Substitutions in a nanobody against a RelE/ParE family toxin

The target was a type II toxin-antitoxin system RelE/ParE family toxin from Bacteroidota.

Target sequence: MALKIEWTANAIEDYKQVVDYLLKEWPLKVAADFVNNLEERVDNLNSFPNIGMASLKDPSIRSIVITKHNKLYYRNSPGKIEILGIFDTRQSPGKNKYD

Starting nanobody, numbered sequentially: QVQLVESGGGLVQAGGSLRLSCAASGSVSEVLFLGWYRQAPGKERELVAAILEDSRIGYADSVKGRFTISRDNAKNTVYLQMNSLKPEDTAVYYCNFGLITEVDEGGEMRKYWGKGTPVTVSS

A model of the two together, with the target as the first chain:
Amino acid sequence: MALKIEWTANAIEDYKQVVDYLLKEWPLKVAADFVNNLEERVDNLNSFPNIGMASLKDPSIRSIVITKHNKLYYRNSPGKIEILGIFDTRQSPGKNKYD
Amino acid sequence: QVQLVESGGGLVQAGGSLRLSCAASGSVSEVLFLGWYRQAPGKERELVAAILEDSRIGYADSVKGRFTISRDNAKNTVYLQMNSLKPEDTAVYYCNFGLITEVDEGGEMRKYWGKGTPVTVSS
């Protein structure tokens, strides 16, 4: 096993907020697609830890698209991947602390 | 490791009811996401009911008002009560647990699936 994937408390909270919103406001399939896409793309980081787009503000931080409305931000470090958060891409760029 | 065992499936006439159970064994940590999926022959697996932690519940439109998801935390068991069953509910039903195990200031997420329990609804 090459990499350990750890989620920060912020990332876990972002996950809960996104899934809660989708379960409340959208058909169940939309929540299912988010959860399934998230799992698949995070699993791909084990094999392709540098696949994400590097942040101009901090090149150690990368992002991958989960849905057309959500990006996942992570840090690739020796021996581990740290999931930092999930950001809604429709928000103002100034509110995105990773880009 | 966690193992999930579904039970309660079987053959039932249209209009009938079944109650599915999914029992988790092993080292069960904090449960974050619980789901019942189903897969009919030649179809993709679909989520029909879900609970986020203990609060937010969602249902597919095709089962709303007929299916009820619930959990018993003391037994690490999740249930699906299926009423007013229709032939189109015929499928293998799978339970799914998403768990979080705290590590430092965050955690590791892991997902577990059962083997499935077949449900056949005759017309």

All structures and outcomes were computed rather than measured, with each effect judged by comparing predicted interfaces.

The first variant combined F33M, L52Y and K111R, and scored far below the starting design, which remained the reference. In CDR1, F33 had packed against the target's helical residues V19 and V35, whereas methionine only grazed V35. In CDR2, L52 had lain against target K16, V19 and D20, while tyrosine met V19 and L23. R111 in CDR3 preserved the lysine's hydrogen bond to target N36 and salt bridge to E39, so the altered packing at 33 and 52 seemed the likelier cause.

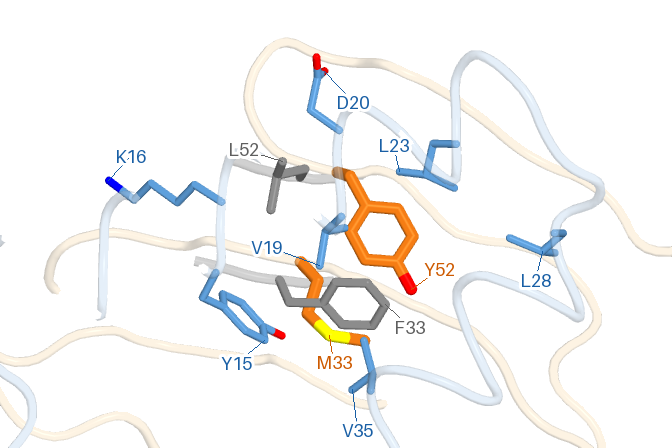
L52Y and F33M near target K16, V19, L23 and V35, with old side chains gray, new ones orange and target residues blue. Dashes in these pictures mark polar contacts in a single prediction; a bond that most other predictions lack is treated as absent in the text.

Together, R56K, G58D and G106D were computed to be strongly unfavorable. R56 in CDR2 had lain along target D20, L23 and K24, forming a salt bridge with D20. G58 had skirted target L23 and L28, and G106 the stretch around W7. The variant could not be placed reliably, though carboxylates would plausibly sit poorly beside such nonpolar surfaces.

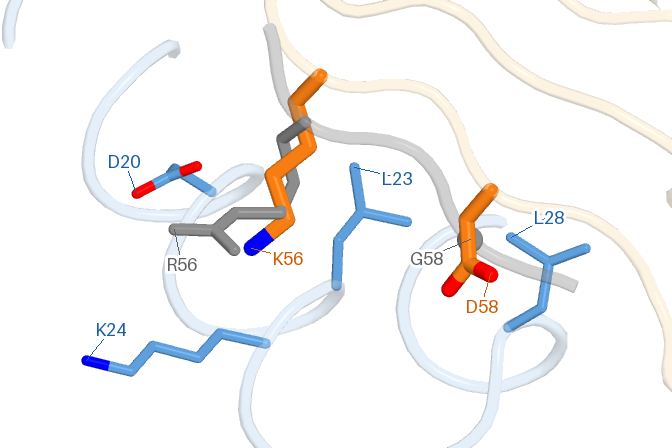
R56K and G58D beside target D20, L23, K24 and L28.

With E53G and K111Q, predicted affinity decreased sharply. Glycine in CDR2 gave up the packing and salt bridge of E53 with target K16. Glutamine still rested against target E39, but lacked both the salt bridge and the hydrogen bond to N36. Two charge pairs vanished at once, so their costs could not be separated.

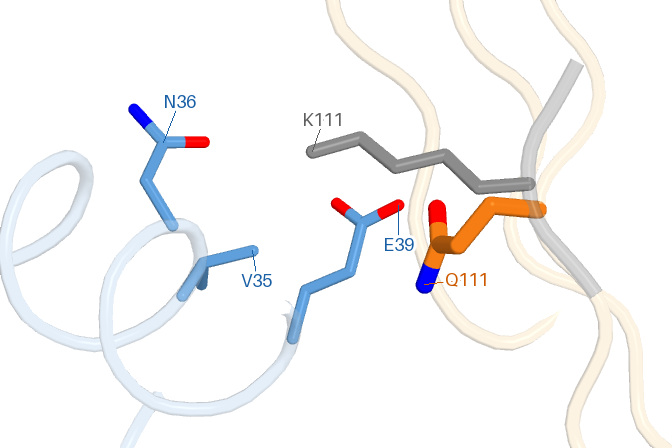
K111Q with target V35, N36 and E39.

The pair F33I and E108K scored below the reference. Isoleucine kept target V19 but exchanged V35 for Y15, suggesting that a branch close to the backbone fitted this patch differently. In CDR3, lysine lost the glutamate's faint contact with target strand residues K4 and I5, and the binder's I100 came away from target I12.

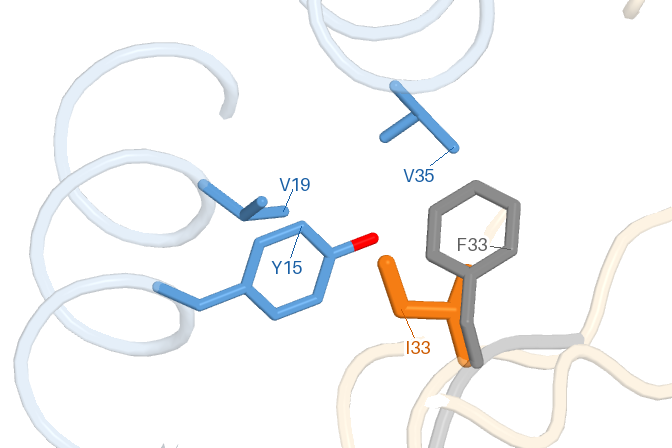
F33I among target Y15, V19 and V35.

A variant carrying A50I, I100P and M109A was heavily disfavored by the calculation. In the reference, CDR3 covered target I12 with I100, and W7 and Y15 with M109, while A50 in CDR2 just reached target L23 and L28. No dependable pose emerged. Alanine would remove most of the side chain lying on the aromatic rings, proline could distort the loop, and isoleucine might crowd the leucines.

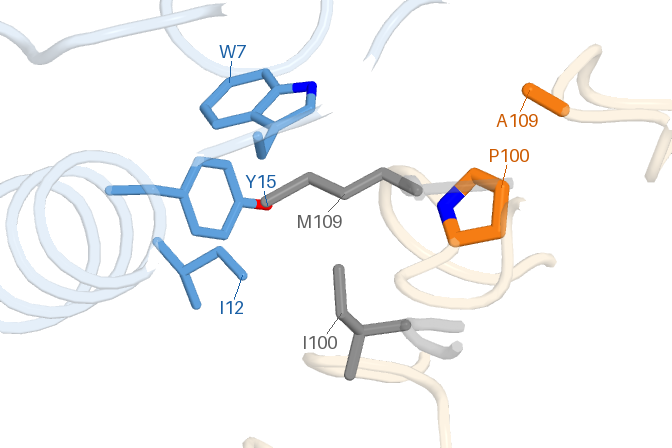
M109A and I100P, overlaid on the reference pose, with target W7, I12 and Y15.

Predicted affinity decreased with F33H and E108G. The more polar histidine left target V19 and V35 for Y15 and K16, while G108 brushed target I5 and W7. The whole nanobody shifted: its F97 took over the two valines and its M109 reached target L38, but L52 and E53 stopped packing against target K16, and R56 against L23. The new contacts apparently did not repay those losses.

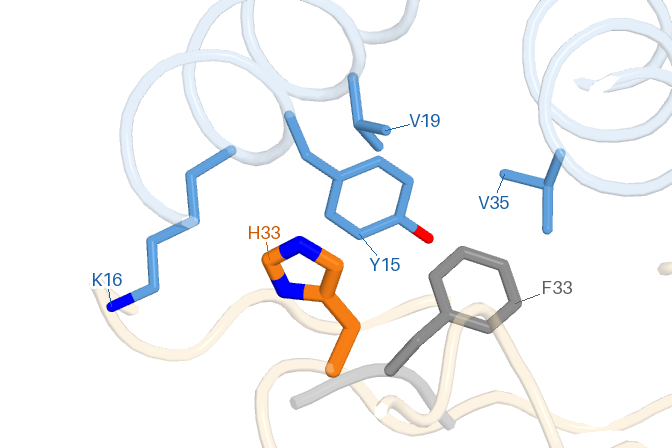
F33H with target Y15, K16, V19 and V35.

Next came F33T with G106L, which scored far below the reference. The model found no convincing arrangement for the complex. Threonine may have been too small and polar to span target V19 and V35, and leucine added bulk where a CDR3 glycine had passed close to target W7, T8, A9 and I12.

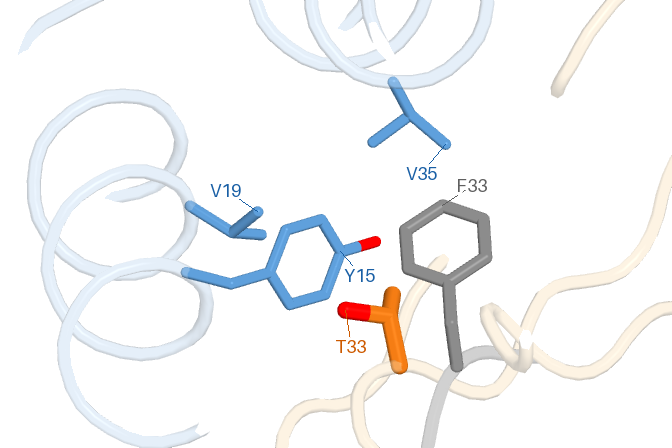
F33T near target Y15, V19 and V35.

Combining L52K and Y59G in CDR2 was computed to be very unfavorable. The pose was too uncertain to read contacts from. Lysine would put a positive charge where leucine had covered target V19, close to the target's own K16. Y59 had made only glancing contact with target L28, but a glycine there might have loosened the binder's backbone.

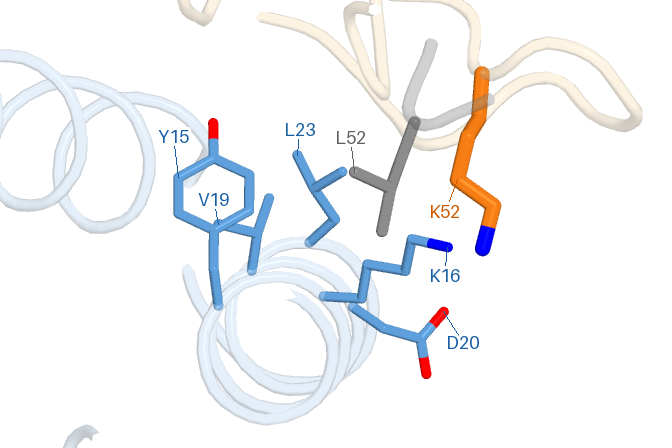
L52K, overlaid on the reference pose, with target K16, V19 and D20.

The CDR2 substitutions L52Q, E53R and R56Q were disfavored by the calculation. Q52 stayed on target V19 and added hydrogen bonds to D20 and the K16 backbone. However, R53 made no lasting contact, Q56 kept its packing without the salt bridge to target D20, and the binder's K111 lost its bond to N36. New hydrogen bonds seemed a poor exchange for the charge pairs with target K16 and D20.

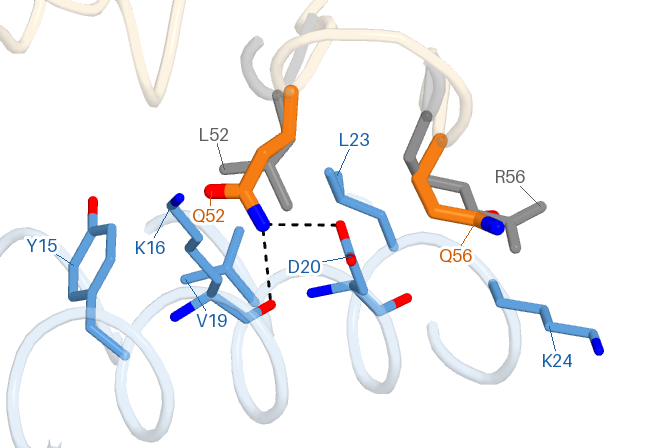
L52Q and R56Q along target K16, V19, D20, L23 and K24.

With E53T, Y59E and E108M, the design scored below the reference. Threonine still leaned on target K16 but could not pair with its charge. Binder positions 59 and 108 remained marginal, near target L28 and I5 respectively, leaving the missing salt bridge as the most visible candidate explanation.

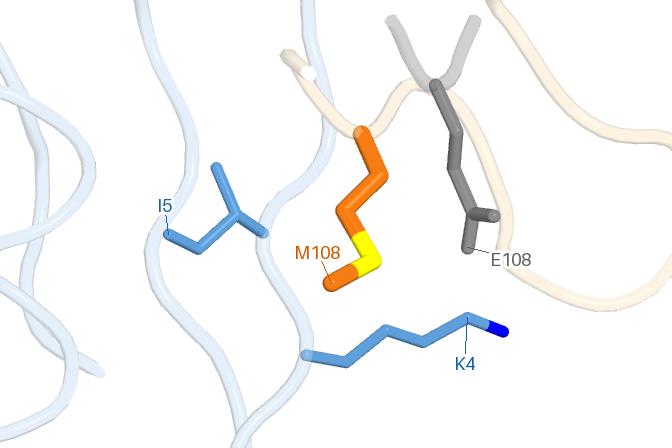
E108M beside target K4 and I5.

Introducing A50S and G58D caused a large decrease in predicted affinity. Both original residues had lightly touched target L23 and L28, and both replacements were more polar. As with the earlier variant containing G58D, no reliable pose was obtained. That cast suspicion on an aspartate beside these leucines, although it was never tested alone.

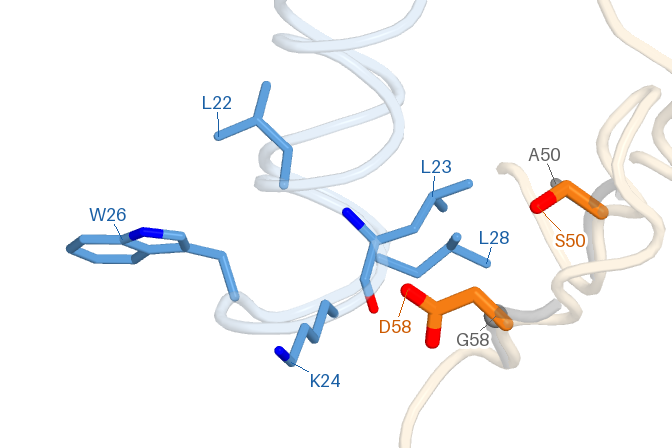
G58D and A50S, overlaid on the reference pose, near target L23, W26 and L28.

The CDR3 pair G98V and M109L scored above the starting design and became the new reference, so both substitutions were carried forward. Leucine lay against target W7 and Y15 as methionine had, and position 98 had no persistent target contact before or after. The contacts therefore did not explain the gain. Valine may have stiffened the loop, or the less flexible leucine may have settled more readily on the rings.

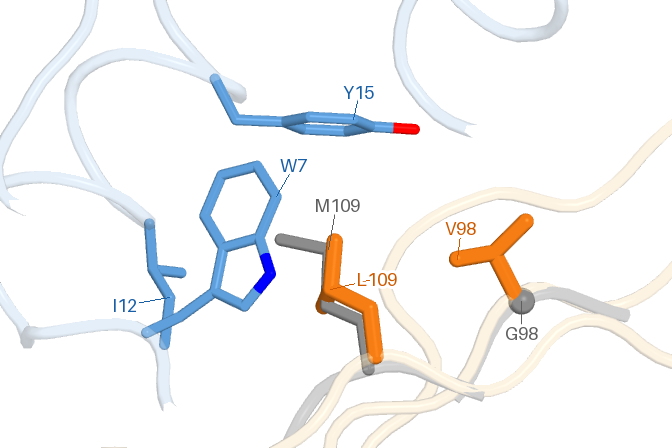
M109L and G98V with target W7, I12 and Y15.

On this background, V103L, L109Y and K111G were strongly disfavored by the calculation. V103 had rested on target K4, L109 on W7 and Y15, and K111 on E39, but the variant's placement was unresolved. Tyrosine might have been too bulky for the aromatic site, while glycine removed the side chain at 111 altogether.

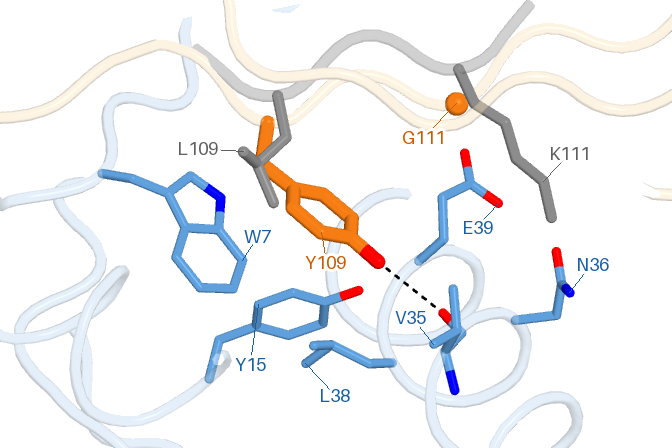
L109Y and K111G with target W7, Y15, N36 and E39.

Predicted affinity was essentially unchanged by G107D with K111L, and the reference was kept. D107 retained the backbone-to-backbone hydrogen bond with target W7 and added packing against I12. L111 still lay against target E39, without the salt bridge or the hydrogen bond to N36. Either those polar contacts were worth little, or the new packing offset their loss.

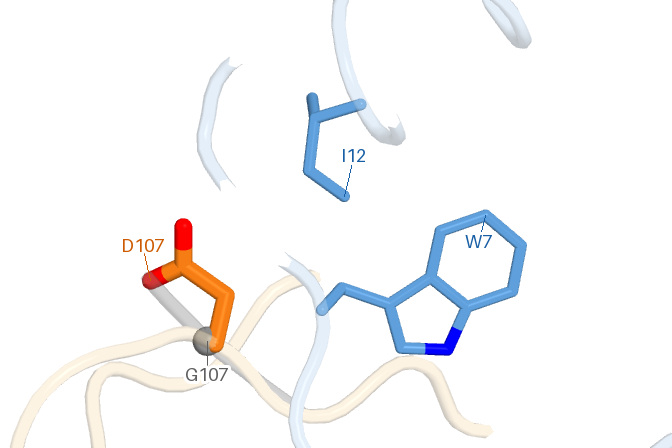
G107D beside target W7 and I12.

The combination of F33Y, G58P and I100P scored far below the reference. It yielded no trustworthy complex. Tyrosine would bring a hydroxyl toward target V19 and V35, and the prolines could have bent CDR2 near target L23 and CDR3 near I12.

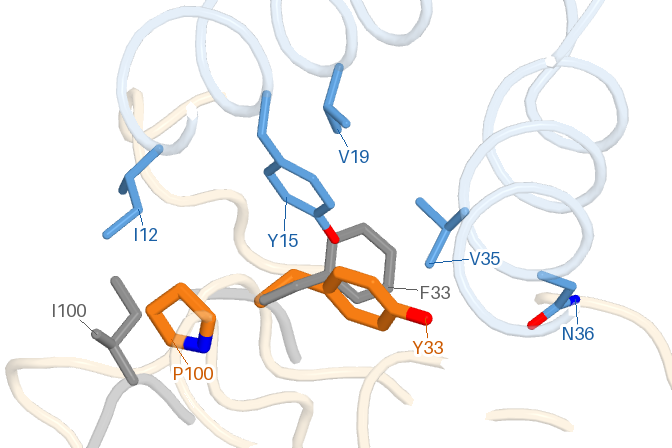
F33Y and I100P, overlaid on the reference pose, with target I12, Y15, V19 and V35.

For L52I, Y59V and E108P, the computed effect was markedly unfavorable. The binding mode was left undetermined. Isoleucine is as nonpolar as leucine, but its shape may have fitted target K16, V19 and D20 less well. Binder positions 59 and 108 had been peripheral, although a proline at 108 could have disturbed the neighboring backbone bond from G107 to target W7.

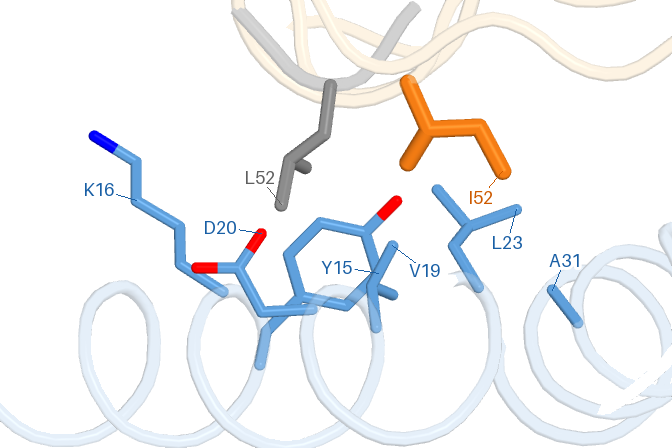
L52I near target K16, V19, D20 and L23.

Predicted affinity decreased steeply with L32E, G58K and L109I. The binder's L32 in CDR1 had packed against target Y15 and K16, whereas glutamate scarcely reached K16. K58 lay on target L23 and L28 and hydrogen bonded to the L23 backbone, and I109 kept W7 and Y15. Although binder L52 and I100 found new contacts, both F33 and L52 left target V19. Uncovering that nonpolar patch may have outweighed the additions.

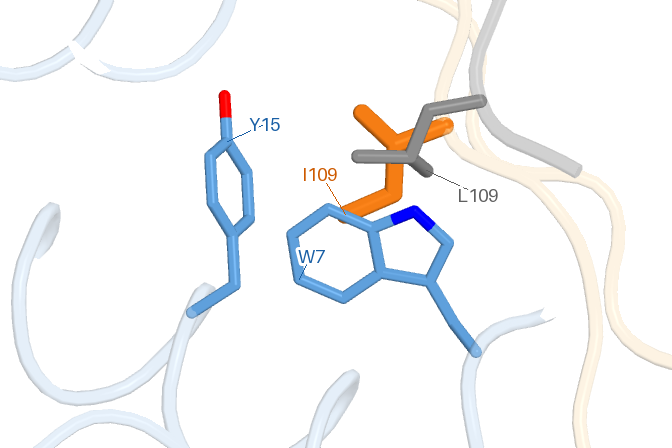
L109I against target W7 and Y15.

A variant with L52H, G58A and D104I was computed to be unfavorable. Histidine kept the leucine's partners, added target L23 and hydrogen bonded to the K16 backbone. A58 also packed against target L23, while I104 in CDR3 lost the aspartate's slight contact with target K4 and E6. The richer CDR2 contacts did not explain the decline, though partly burying a polar ring may have carried a cost.

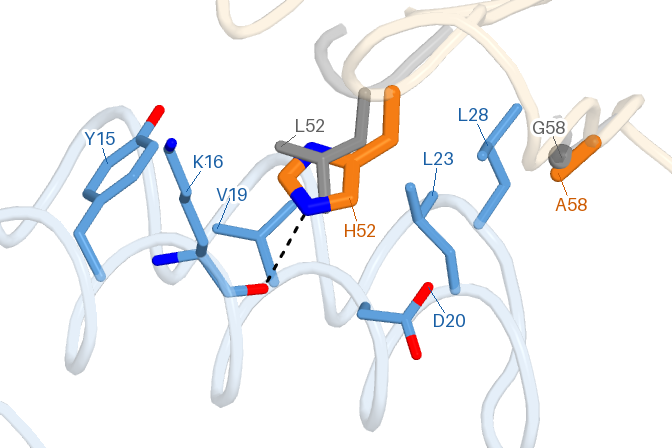
L52H and G58A with target K16, V19, D20, L23 and L28.

The set F33L, G107D and K111L was favored by the calculation and became the reference. L33 spanned target V19 and V35 as phenylalanine had, D107 again reached target I12, and L111 stayed against E39. The binder's framework Y37 gained a hydrogen bond to target N36, while L52 lost its packing against K16. Since G107D and K111L together had been neutral, the gain could be assigned to F33L in their company. Perhaps the smaller leucine let the surfaces settle together while still covering both valines.

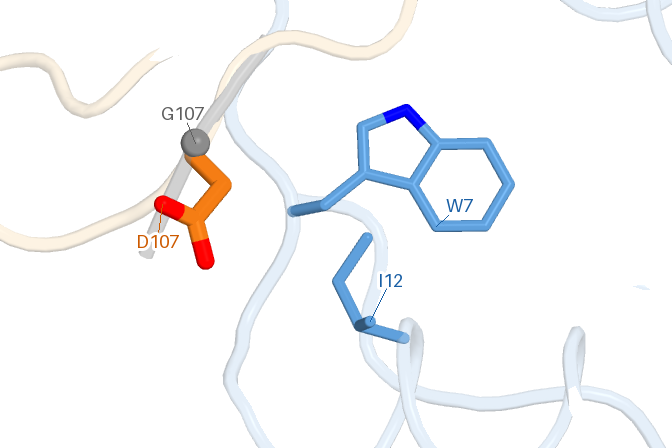
G107D with target W7 and I12.

That design was the best of the run. It carried F33L, G98V, G107D, M109L and K111L, scored far above the start, and had a confidently predicted interface.

Final sequence: QVQLVESGGGLVQAGGSLRLSCAASGSVSEVLLLGWYRQAPGKERELVAAILEDSRIGYADSVKGRFTISRDNAKNTVYLQMNSLKPEDTAVYYCNFVLITEVDEGDELRLYWGKGTPVTVSS

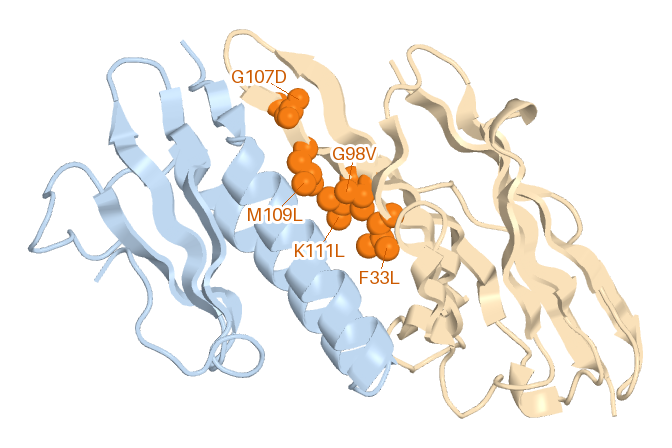
The whole final complex, with the target pale blue, the binder pale orange and side chains that differ from the start as orange spheres.

Overall, the predictions favored a binder that covered the target's nonpolar helical surface with medium-sized aliphatic side chains. Leucine served at binder position 33 against V19 and V35, at 52 against V19 and D20, at 32 against Y15 and K16, and at framework position 47 against L28 and A32. CDR3 extended this cover, with L109 on target W7 and Y15 and I100 on I12. It also held the target strand through a backbone hydrogen bond from position 107 to W7 and a salt bridge from D104 to K4. In CDR2, the predictions favored keeping an acid at 53 opposite target K16 and an arginine at 56 opposite D20, whereas the charge at 111 was dispensable, at least alongside D107.

The changes to avoid were less certain, because they always came in combinations. Disfavored variants put polar or beta-branched residues at binder positions 33 and 52, charges at 32 and 58, much smaller or larger side chains at 109, or prolines in the contacting loops. Extra contacts alone did not ensure higher predicted affinity, and both advances came in variants that kept the main hydrophobic patches covered while changing the shape of a side chain lying on them.